# Side-chain swaps in a minibinder designed against a polyketide cyclase

Target, a polyketide cyclase from Gammaproteobacteria: MSTPYKEQRSTLIYVPKTSTISTSVDVKATPDQAWEVVGNFAGFDKFVDGLERIEMTGEGIRAVRKKFFADGHLVLEQLNSYDEQKHIMSWSLLFTNMDINNLWSSMRVEALPDGQARVYWDIAGEPANEDTLQPDFEDFIATFAAAALNNAKGLIEQAA

Starting minibinder, 66 residues: SSLELTPELEAFVKFTVRRLRRRGITEVSDSILEEILQLRPYFPGLPDTEETKEAFKEILQAYLDR

This is the structural model for those sequences.
């Protein structure tokens, strides 16, 4: 039995069935220590290269971050879900002037033996330019995410 | 028109039109326009009067028709 829908804000929010890009990094820190860095939706400028500033509108679920990159690019994203205890959050692209038409991400921290952690950044999306091949787009996104996770690893382990 | 098409607003228009095309949309209806304008709290350059909304709809349609 379906429930009545409230009027939705936008049908332009992309939420895929599955992710096609997954990057991860193992950190010599607890899951809570890792989450303190990678679970801060407002704080990606601490580990994403070229991200100069984030402006937040709202708090919690449906909060929107406006990300300003040094090269002039702008990215707006909405937080879809957040679970502090399970160390998982997800968000969707609302707007960008980068070569990205749709993008969805989740960040998740998994506990490892010995009290250490693995950080996953799972992503799905497609390029804006029809001439950009999907595998090339995915390689671009994966490279970006892997570099960011490597920076986050250093930050997490330094603070641990 | 009464609506200034700044570089930022034009980038938004191009982004939006691309998504509409991939959905197979060829006409910017009033319901599609209102859907797009739900982003106004996060993108203050978007129109907020009936006059500027109609101008914006025409701009979207023109870009979609290209």
């Amino acid at each position: 039995m379906s429930t009545p829908y409230k009027e939705q804000r936008s049908t332009l929010i992309y939420v895929p069935k599955t992710s096609t890009i997954s990057t991860s990094v193992d950190v010599k820190a607890t899951p809570d220590q890792a989450w303190e860095v990678v679970g801060n939706f407002a704080g990606f400028d601490k580990f994403v290269d070229g991200l100069e500033r984030i402006e937040m509108t709202g708090e919690g679920i449906r909060a929107v971050r406006k990300k300003f990159f040094a090269d002039g690019h702008l990215v707006l994203e909405q937080l879809n879900s957040y679970d502090e205890q399970k160390h998982i959050m997800s968000w969707s692209l609302l707007f960008t002037n980068m070569d990205i038409n749709n993008l969805w991400s989740s960040m998740r921290v998994e506990a490892l033996p010995d009290g250490q952690a693995r950080v996953y950044w799972d992503i799905a999306g497609e390029p804006a330019n029809e001439d950009t091949l999907q595998p090339d787009f995915e390689d671009f996104i994966a490279t970006f995410a892997a570099a960011a996770l490597n920076n986050a690893k250093g930050l997490i382990e330094q603070a641990a | 028109s009464s609506l200034e098409l700044t570089p930022e607003l034009e980038a938004f228009v191009k982004f939006t039109v691309r998504r509409l095309r991939r959905r197979g949309i060829t006409e910017v209806s009033d319901s599609i326009l209102e859907e797009i304008l739900q982003l106004r709290p996060y993108f203050p350059g978007l129109p907020d009067t009936e006059e500027t909304k109609e101008a914006f709809k025409e701009i979207l349609q023109a870009y979609l028709d290209r």

The site lay across the target's strands and neighbouring loops. On the binder's first helix, Phe12 and Phe15 rested against the target stretch from Leu93 to Thr96, while Arg18, Arg19 and Arg22 engaged the region around target Asn101 and Glu126. On the second helix, Glu35 met the target's Thr11 loop and Leu39 touched target Leu94. In the following binder loop, Tyr42 lay against target Thr57 and Val64, and Phe43 against target Phe95.

All structures and outcomes described here were predicted by computation, and none was measured experimentally. Each candidate was made by swapping binder residues in the parent, meaning the best design at that point, and was compared with that parent.

## 1. Phe12 to Tyr, Phe15 to Tyr, Arg19 to Ala

Swapping Phe12 to Tyr, Phe15 to Tyr and Arg19 to Ala gave a large predicted loss. No reliable binding pose emerged. Both phenylalanines had rested on target Phe95, and Arg19 had hydrogen-bonded to target Asn102 and the backbone of Leu93, Leu94 and Asn101. Burying new hydroxyls or removing those bonds could each have been costly, but their effects could not be separated.

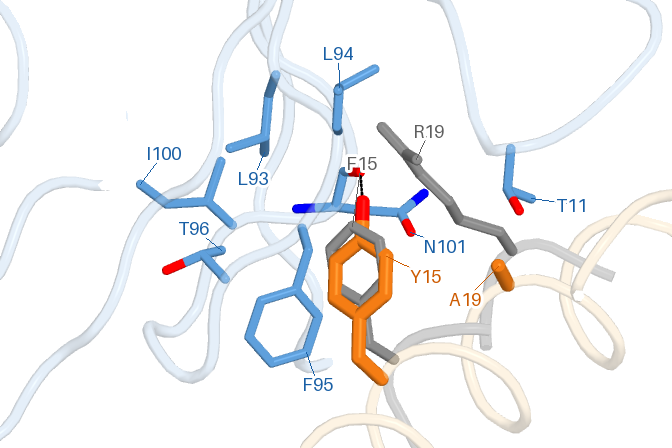
Phe15 to Tyr and Arg19 to Ala near target Leu93, Phe95 and Asn101, with old side chains gray, new ones orange and target residues blue. These views use one predicted model apiece and draw its polar contacts as dashes; the text counts only contacts that most of the models share.

## 2. Tyr42 to Ile

The Tyr42 to Ile candidate outperformed the starting design in silico and became the parent. This loop position kept its packing against target Thr57 and Val64 and its backbone hydrogen bond to Lys66. Elsewhere, binder Arg18 gained a hydrogen bond to target Asn101, Glu35 bonded to the target Leu12 backbone, and Ile32 met target Thr11. A compact aliphatic side chain may have suited the small threonine and valine patch, letting the binder settle more favorably.

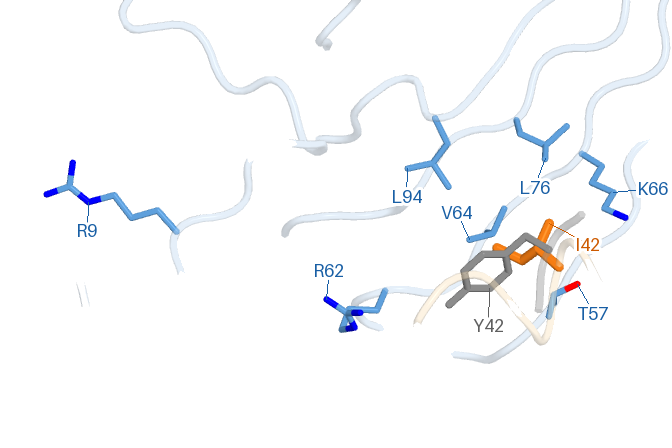
Tyr42 to Ile beside target Thr57, Val64, Lys66 and Leu76.

## 3. Arg18 to Val

Predicted binding was weaker after swapping Arg18 to Val. Valine still touched target Asn101 from the first helix, but could not hydrogen-bond to it and no longer reached Ala128. Contacts with target Thr11 and Leu12 were also rearranged. The position appeared to benefit from a long side chain with a polar tip.

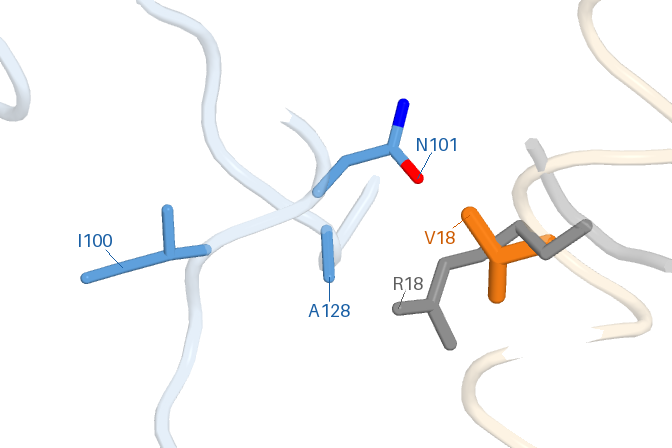
Arg18 to Val with target Ile100, Asn101 and Ala128.

## 4. Phe15 to Leu

With Phe15 to Leu, the candidate ranked far lower than the parent. It could not be placed on the target with confidence. The parent's ring had covered target Leu93, Leu94 and Phe95. Since leucine is also hydrophobic, the size and flat face of phenylalanine probably mattered here.

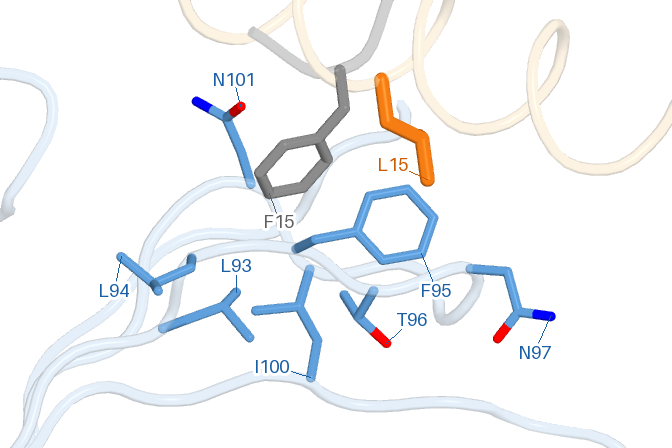
Phe15 to Leu beside target Leu93, Leu94, Phe95 and Thr96.

## 5. Ile32 to Val

Shortening Ile32 to Val in the second helix made the modelled interaction much weaker. Isoleucine had packed against target Thr11, which valine only grazed. That small difference hardly explained so large a loss, and an effect on the binder's own packing was possible.

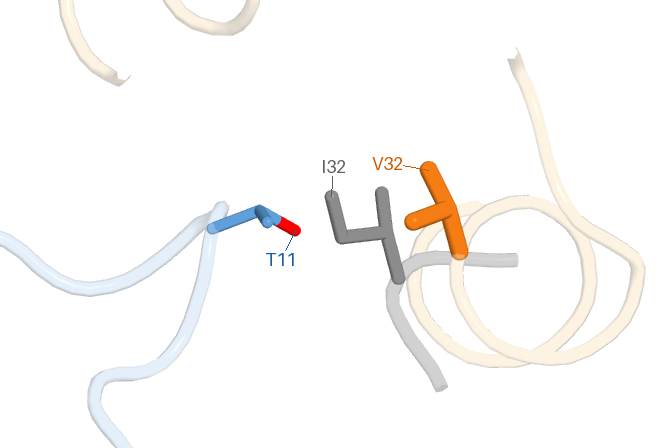
Ile32 to Val next to target Thr11.

## 6. Ser31 to His

Ser31 to His produced a predicted gain and was carried forward alongside Ile42. Serine at this second-helix position had made no lasting contact with the target, and histidine only brushed target Thr11. The contacts did not account for the improvement.

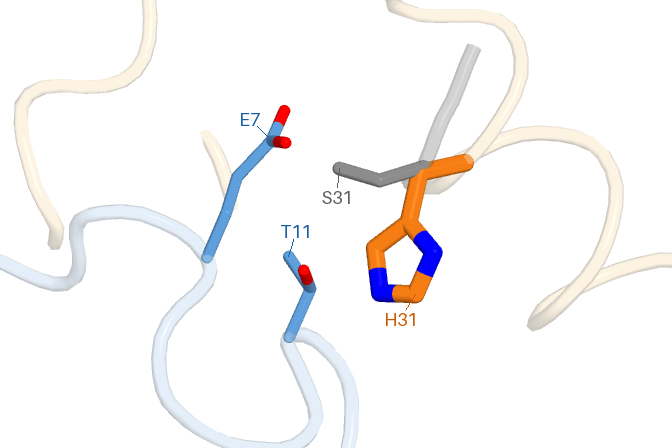
Ser31 to His with target Glu7 and Thr11.

## 7. Leu33 to Val, Gln38 to Arg, Phe43 to Tyr

The candidate combining Leu33 to Val, Gln38 to Arg and Phe43 to Tyr ranked far higher and became the parent. In the previous parent, none of these positions had engaged the target consistently, and Val33 still did not. Arg38 reached from the second helix to lie against target Arg62, hydrogen-bonding to its backbone and to target Gln78. Tyr43 brought the binder loop against target Phe95.

Binder Leu39 and Ile42 also gained packing against target Val64 and Lys66, respectively, while Glu35 lost its bond to the target Thr11 backbone. The added contacts plausibly outweighed the repulsion between the neighbouring arginines, although no single swap could be credited.

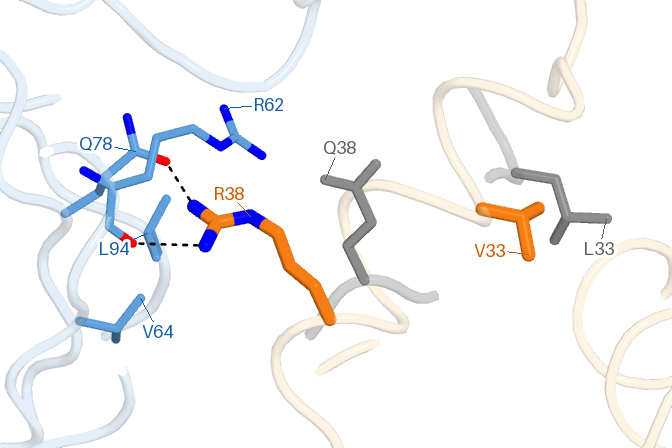
Gln38 to Arg and Leu33 to Val with target Arg62, Val64, Gln78 and Leu94.

## 8. Arg18 to His

Arg18 to His underperformed the new parent by a wide margin in silico. Histidine lost the hydrogen bond to target Asn101 and made only glancing contact with it and Ala128. Binder Arg19 and Arg22 also stopped packing against target Asn101, and Arg19 lost its bond to the target Leu93 backbone. The shorter, stiffer side chain may have unsettled the whole arginine cluster.

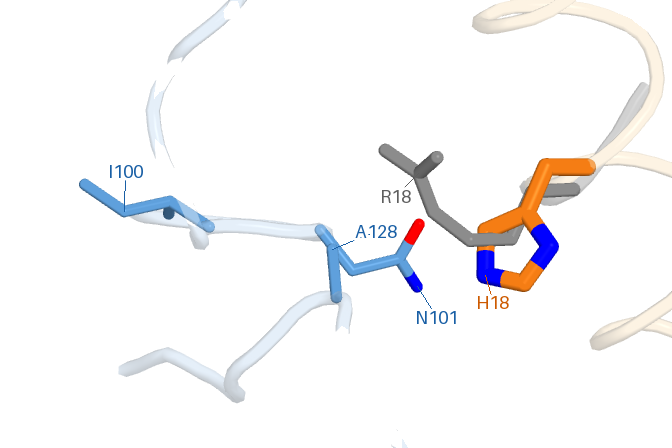
Arg18 to His near target Ile100, Asn101 and Ala128.

## 9. Leu46 to Val

A large predicted loss followed the loop swap Leu46 to Val. Neither residue had a persistent target contact, yet binder Arg38 lost its bond to the target Arg62 backbone, and Leu39 left target Val64. The effect was presumably indirect, perhaps arising from a change in the loop's shape.

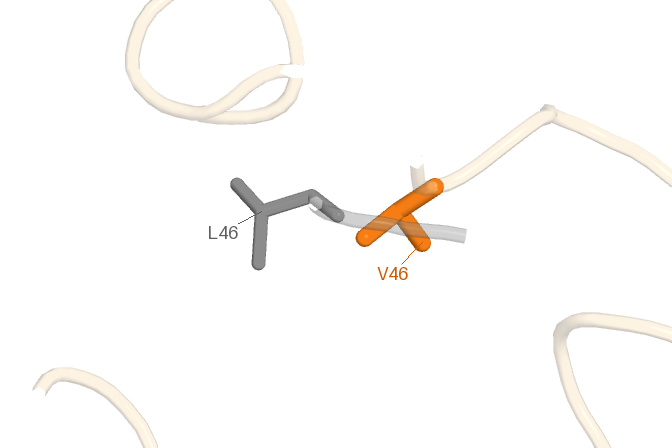
Leu46 to Val, with no target residue near enough to be drawn.

## 10. Ala11 to Ser, Ile32 to Val, Pro41 to Val

Together, Ala11 to Ser, Ile32 to Val and Pro41 to Val made predicted binding much weaker. The polar serine kept little of alanine's packing against target Phe95, Val32 lost a faint contact with the target's Thr11 loop, and Val41 only skimmed target Thr57 and Lys66. Val32 had been costly alone in an earlier parent, but its share here was unresolved.

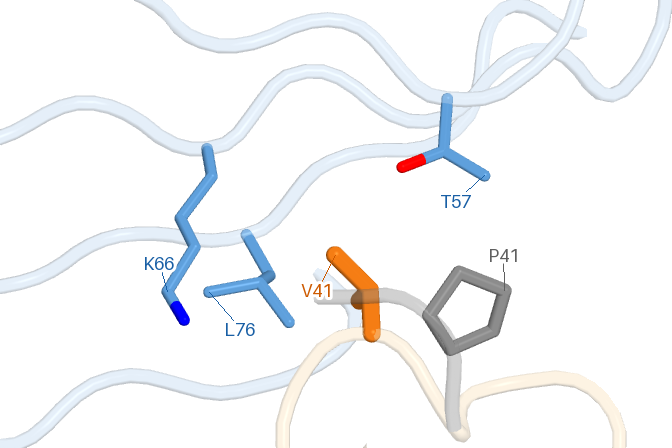
Pro41 to Val with target Thr57, Lys66 and Leu76.

## 11. Ser2 to Ala

Ser2 to Ala left the ranking essentially unchanged, and the parent was retained. Neither side chain engaged the target from this loop at the binder's N-terminus, consistent with a position outside the interface.

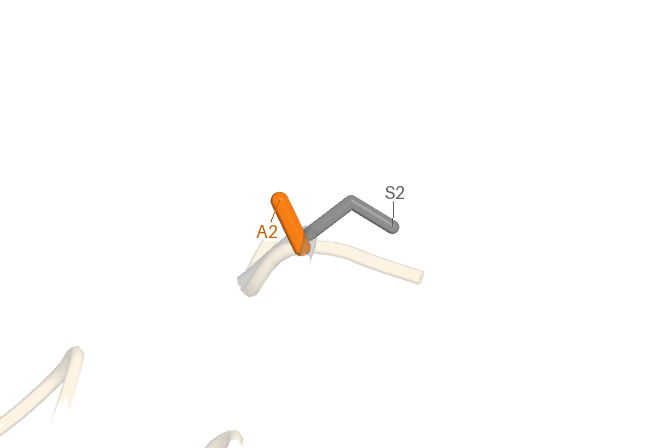
Ser2 to Ala, with no target residue within drawing distance.

## 12. Leu39 to Val

The modelled interaction weakened sharply with Leu39 to Val. Leucine had spanned target Val64 and Leu94, whereas valine kept Leu94 but exchanged Val64 for Leu76. Binder Arg19 also lost its packing against target Asn101. Valine is shorter and less favorable in a helix, and either property could have impaired the fit to this hydrophobic patch.

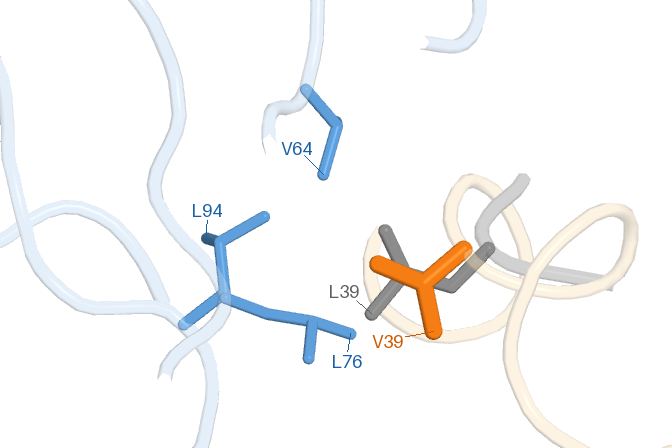
Leu39 to Val among target Val64, Leu76 and Leu94.

## 13. Tyr43 to Pro

The Tyr43 to Pro candidate ranked much lower. Contact between this position and target Phe95 disappeared, and binder Arg18 and Arg19 no longer packed against target Asn101. Proline both removes the aromatic ring and constrains the backbone, so lost packing and a reshaped loop were both plausible causes.

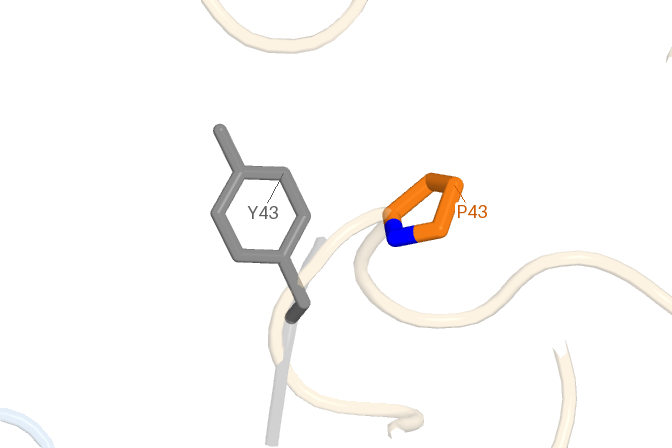
Tyr43 to Pro, with the old binder superimposed on the new pose and no target residue near enough to be drawn.

## 14. Arg18 to Trp

Swapping Arg18 to Trp caused a large predicted loss. The complex had no trustworthy pose, so new contacts could not be assigned. Taken with valine and histidine, the result suggested that arginine's flexible reach and polar tip suited target Asn101 and Ala128 in a way that bulk could not replace.

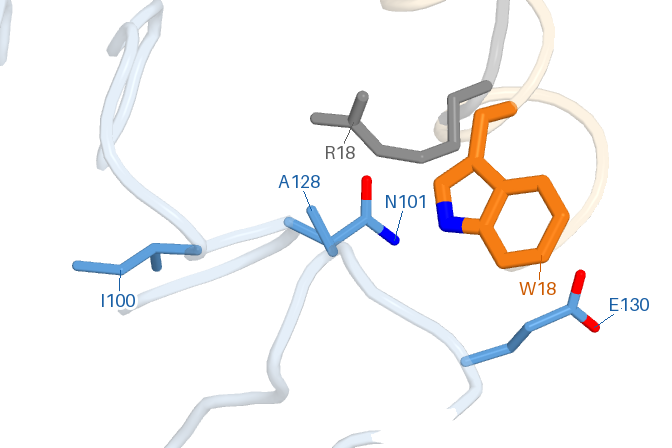
Arg18 to Trp with target Ile100, Asn101, Ala128 and Glu130.

## 15. Ala11 to Ile

Ala11 to Ile underperformed the parent in silico. Both residues rested against target Phe95, and binder His31 gained a hydrogen bond to the target Arg9 backbone, so the contacts left the loss unexplained. A branched side chain may have fitted this part of the first helix less comfortably.

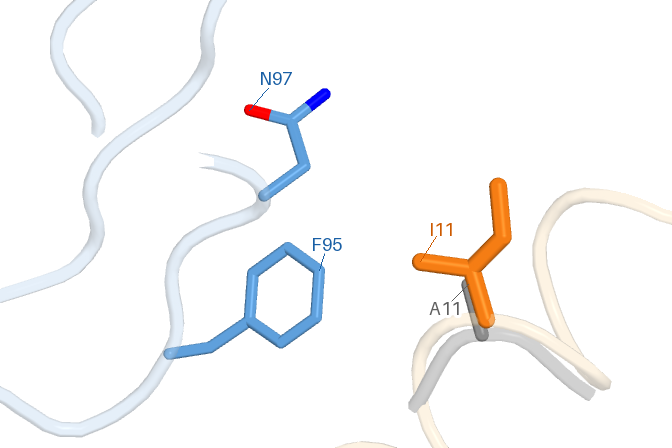
Ala11 to Ile beside target Phe95 and Asn97.

## 16. Phe15 to Ile, Arg19 to Glu, Glu35 to Ala

Predicted binding was far weaker with Phe15 to Ile, Arg19 to Glu and Glu35 to Ala. No dependable pose was found. The swaps removed the ring covering target Leu93 to Thr96 and the carboxylate at the target's Leu12 loop. They also put an acid where arginine had donated hydrogen bonds to the target backbone, a role a carboxylate cannot fill. Any of these could have contributed.

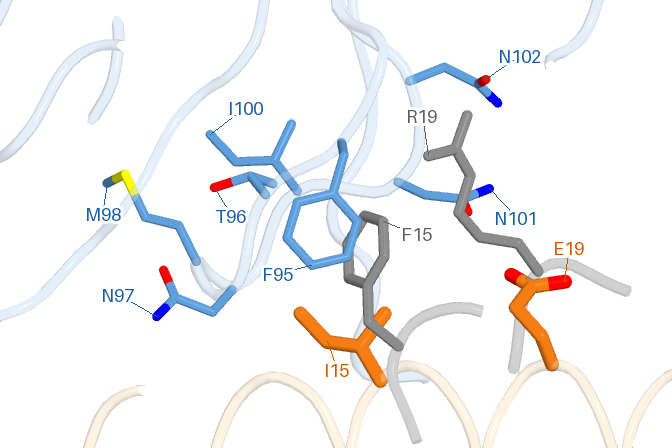
Arg19 to Glu and Phe15 to Ile near target Phe95, Thr96, Asn101 and Asn102.

## 17. Arg22 to Leu

Changing Arg22 to Leu lowered the ranking substantially. Leucine still touched target Asn101, but the salt bridge to Glu126 and the hydrogen bonds to the Pro127 and Ala128 backbone were gone. Nonpolar packing apparently could not substitute for a positive charge and hydrogen-bond donors at this acidic part of the target.

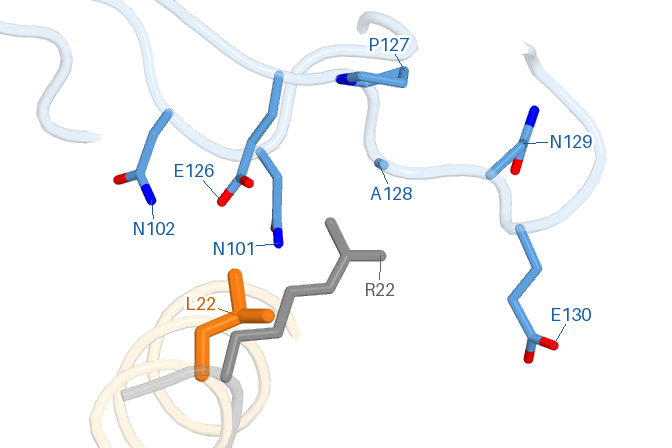
Arg22 to Leu with target Asn101, Glu126, Pro127 and Ala128.

## 18. Arg22 to Tyr, Arg23 to Trp, Leu39 to Ile

Arg22 to Tyr, Arg23 to Trp and Leu39 to Ile jointly made the modelled interaction far weaker. Tyr22 lay against target Tyr14, without arginine's salt bridge to Glu126. Trp23 met target Ile13 in place of a hydrogen bond to the Thr11 backbone, and Ile39 scarcely reached target Leu94. The new aromatic contacts seemed a poor exchange, although the individual costs were unknown.

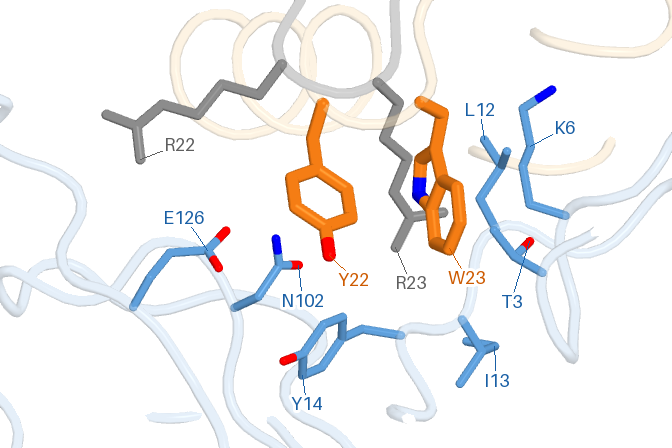
Arg22 to Tyr and Arg23 to Trp near target Ile13, Tyr14, Asn102 and Glu126.

## 19. Phe12 to Ile, Phe15 to Tyr, Glu35 to Asp

The candidate with Phe12 to Ile, Phe15 to Tyr and Glu35 to Asp greatly underperformed in silico. Ile12 stayed against target Phe95. Tyr15 hydrogen-bonded to the target Ile100 and Asn101 backbone but left Leu93 and Leu94, and Asp35 formed a salt bridge with target Arg62. Meanwhile, binder Arg22 lost its salt bridge to target Glu126, and Leu39 left target Val64. The new polar contacts may have drawn the binder away from a better arrangement.

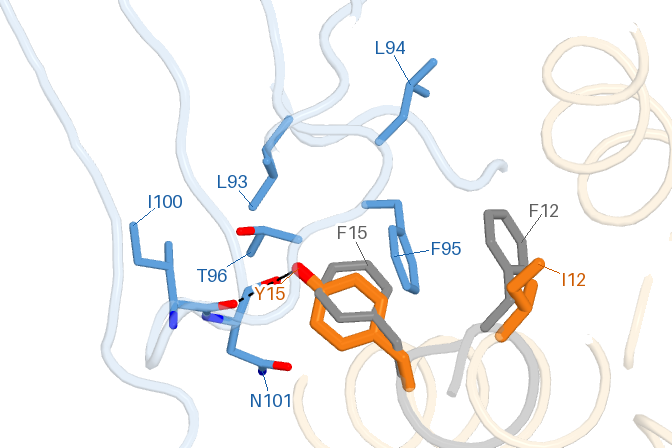
Phe15 to Tyr and Phe12 to Ile with target Leu93, Phe95, Ile100 and Asn101.

## Final design and target preferences

Candidate 7 was the best design overall, ranking far higher than the start with a confidently predicted interface. It carried Ser31 to His, Leu33 to Val, Gln38 to Arg, Tyr42 to Ile and Phe43 to Tyr.

Final sequence: SSLELTPELEAFVKFTVRRLRRRGITEVSDHIVEEILRLRPIYPGLPDTEETKEAFKEILQAYLDR

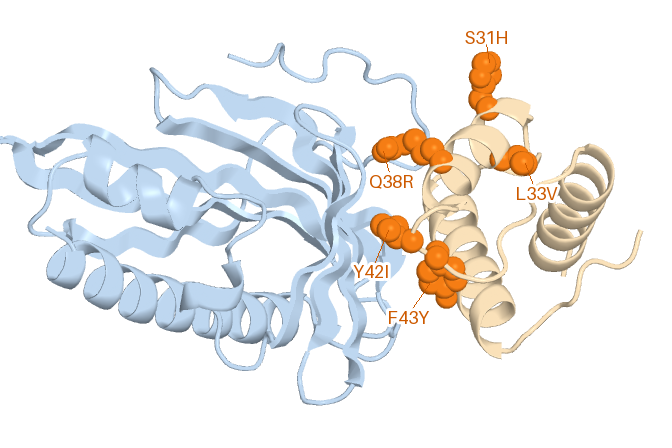
The final complex, with the target pale blue, the binder pale orange and side chains that differ from the start as orange spheres.

The predictions favored a binder that covered the target's hydrophobic strand surface with closely fitting side chains. Phe15 lay over target Leu93 to Thr96, with a small Ala11 and the aromatic Phe12 and Tyr43 around target Phe95. Leucine was preferred at position 39, between target Val64 and Leu94, and isoleucine was preferred to tyrosine at 42.

Beside this patch, they favored long, positively charged hydrogen-bond donors: Arg18 for target Asn101 and Arg22 for target Glu126 and the adjoining backbone. The bonds made by binder Arg19, Arg23, Glu35 and Arg38 also appeared useful, although these positions were only changed in combination with others.

The changes to avoid, according to the predictions, were replacing Arg18 or Arg22 with nonpolar or ring-bearing residues, removing the ring at 15 and placing proline at 43. Trimming Ile32 or Leu46 to valine was also strongly disfavored, even though those binder residues had little or no contact with the target.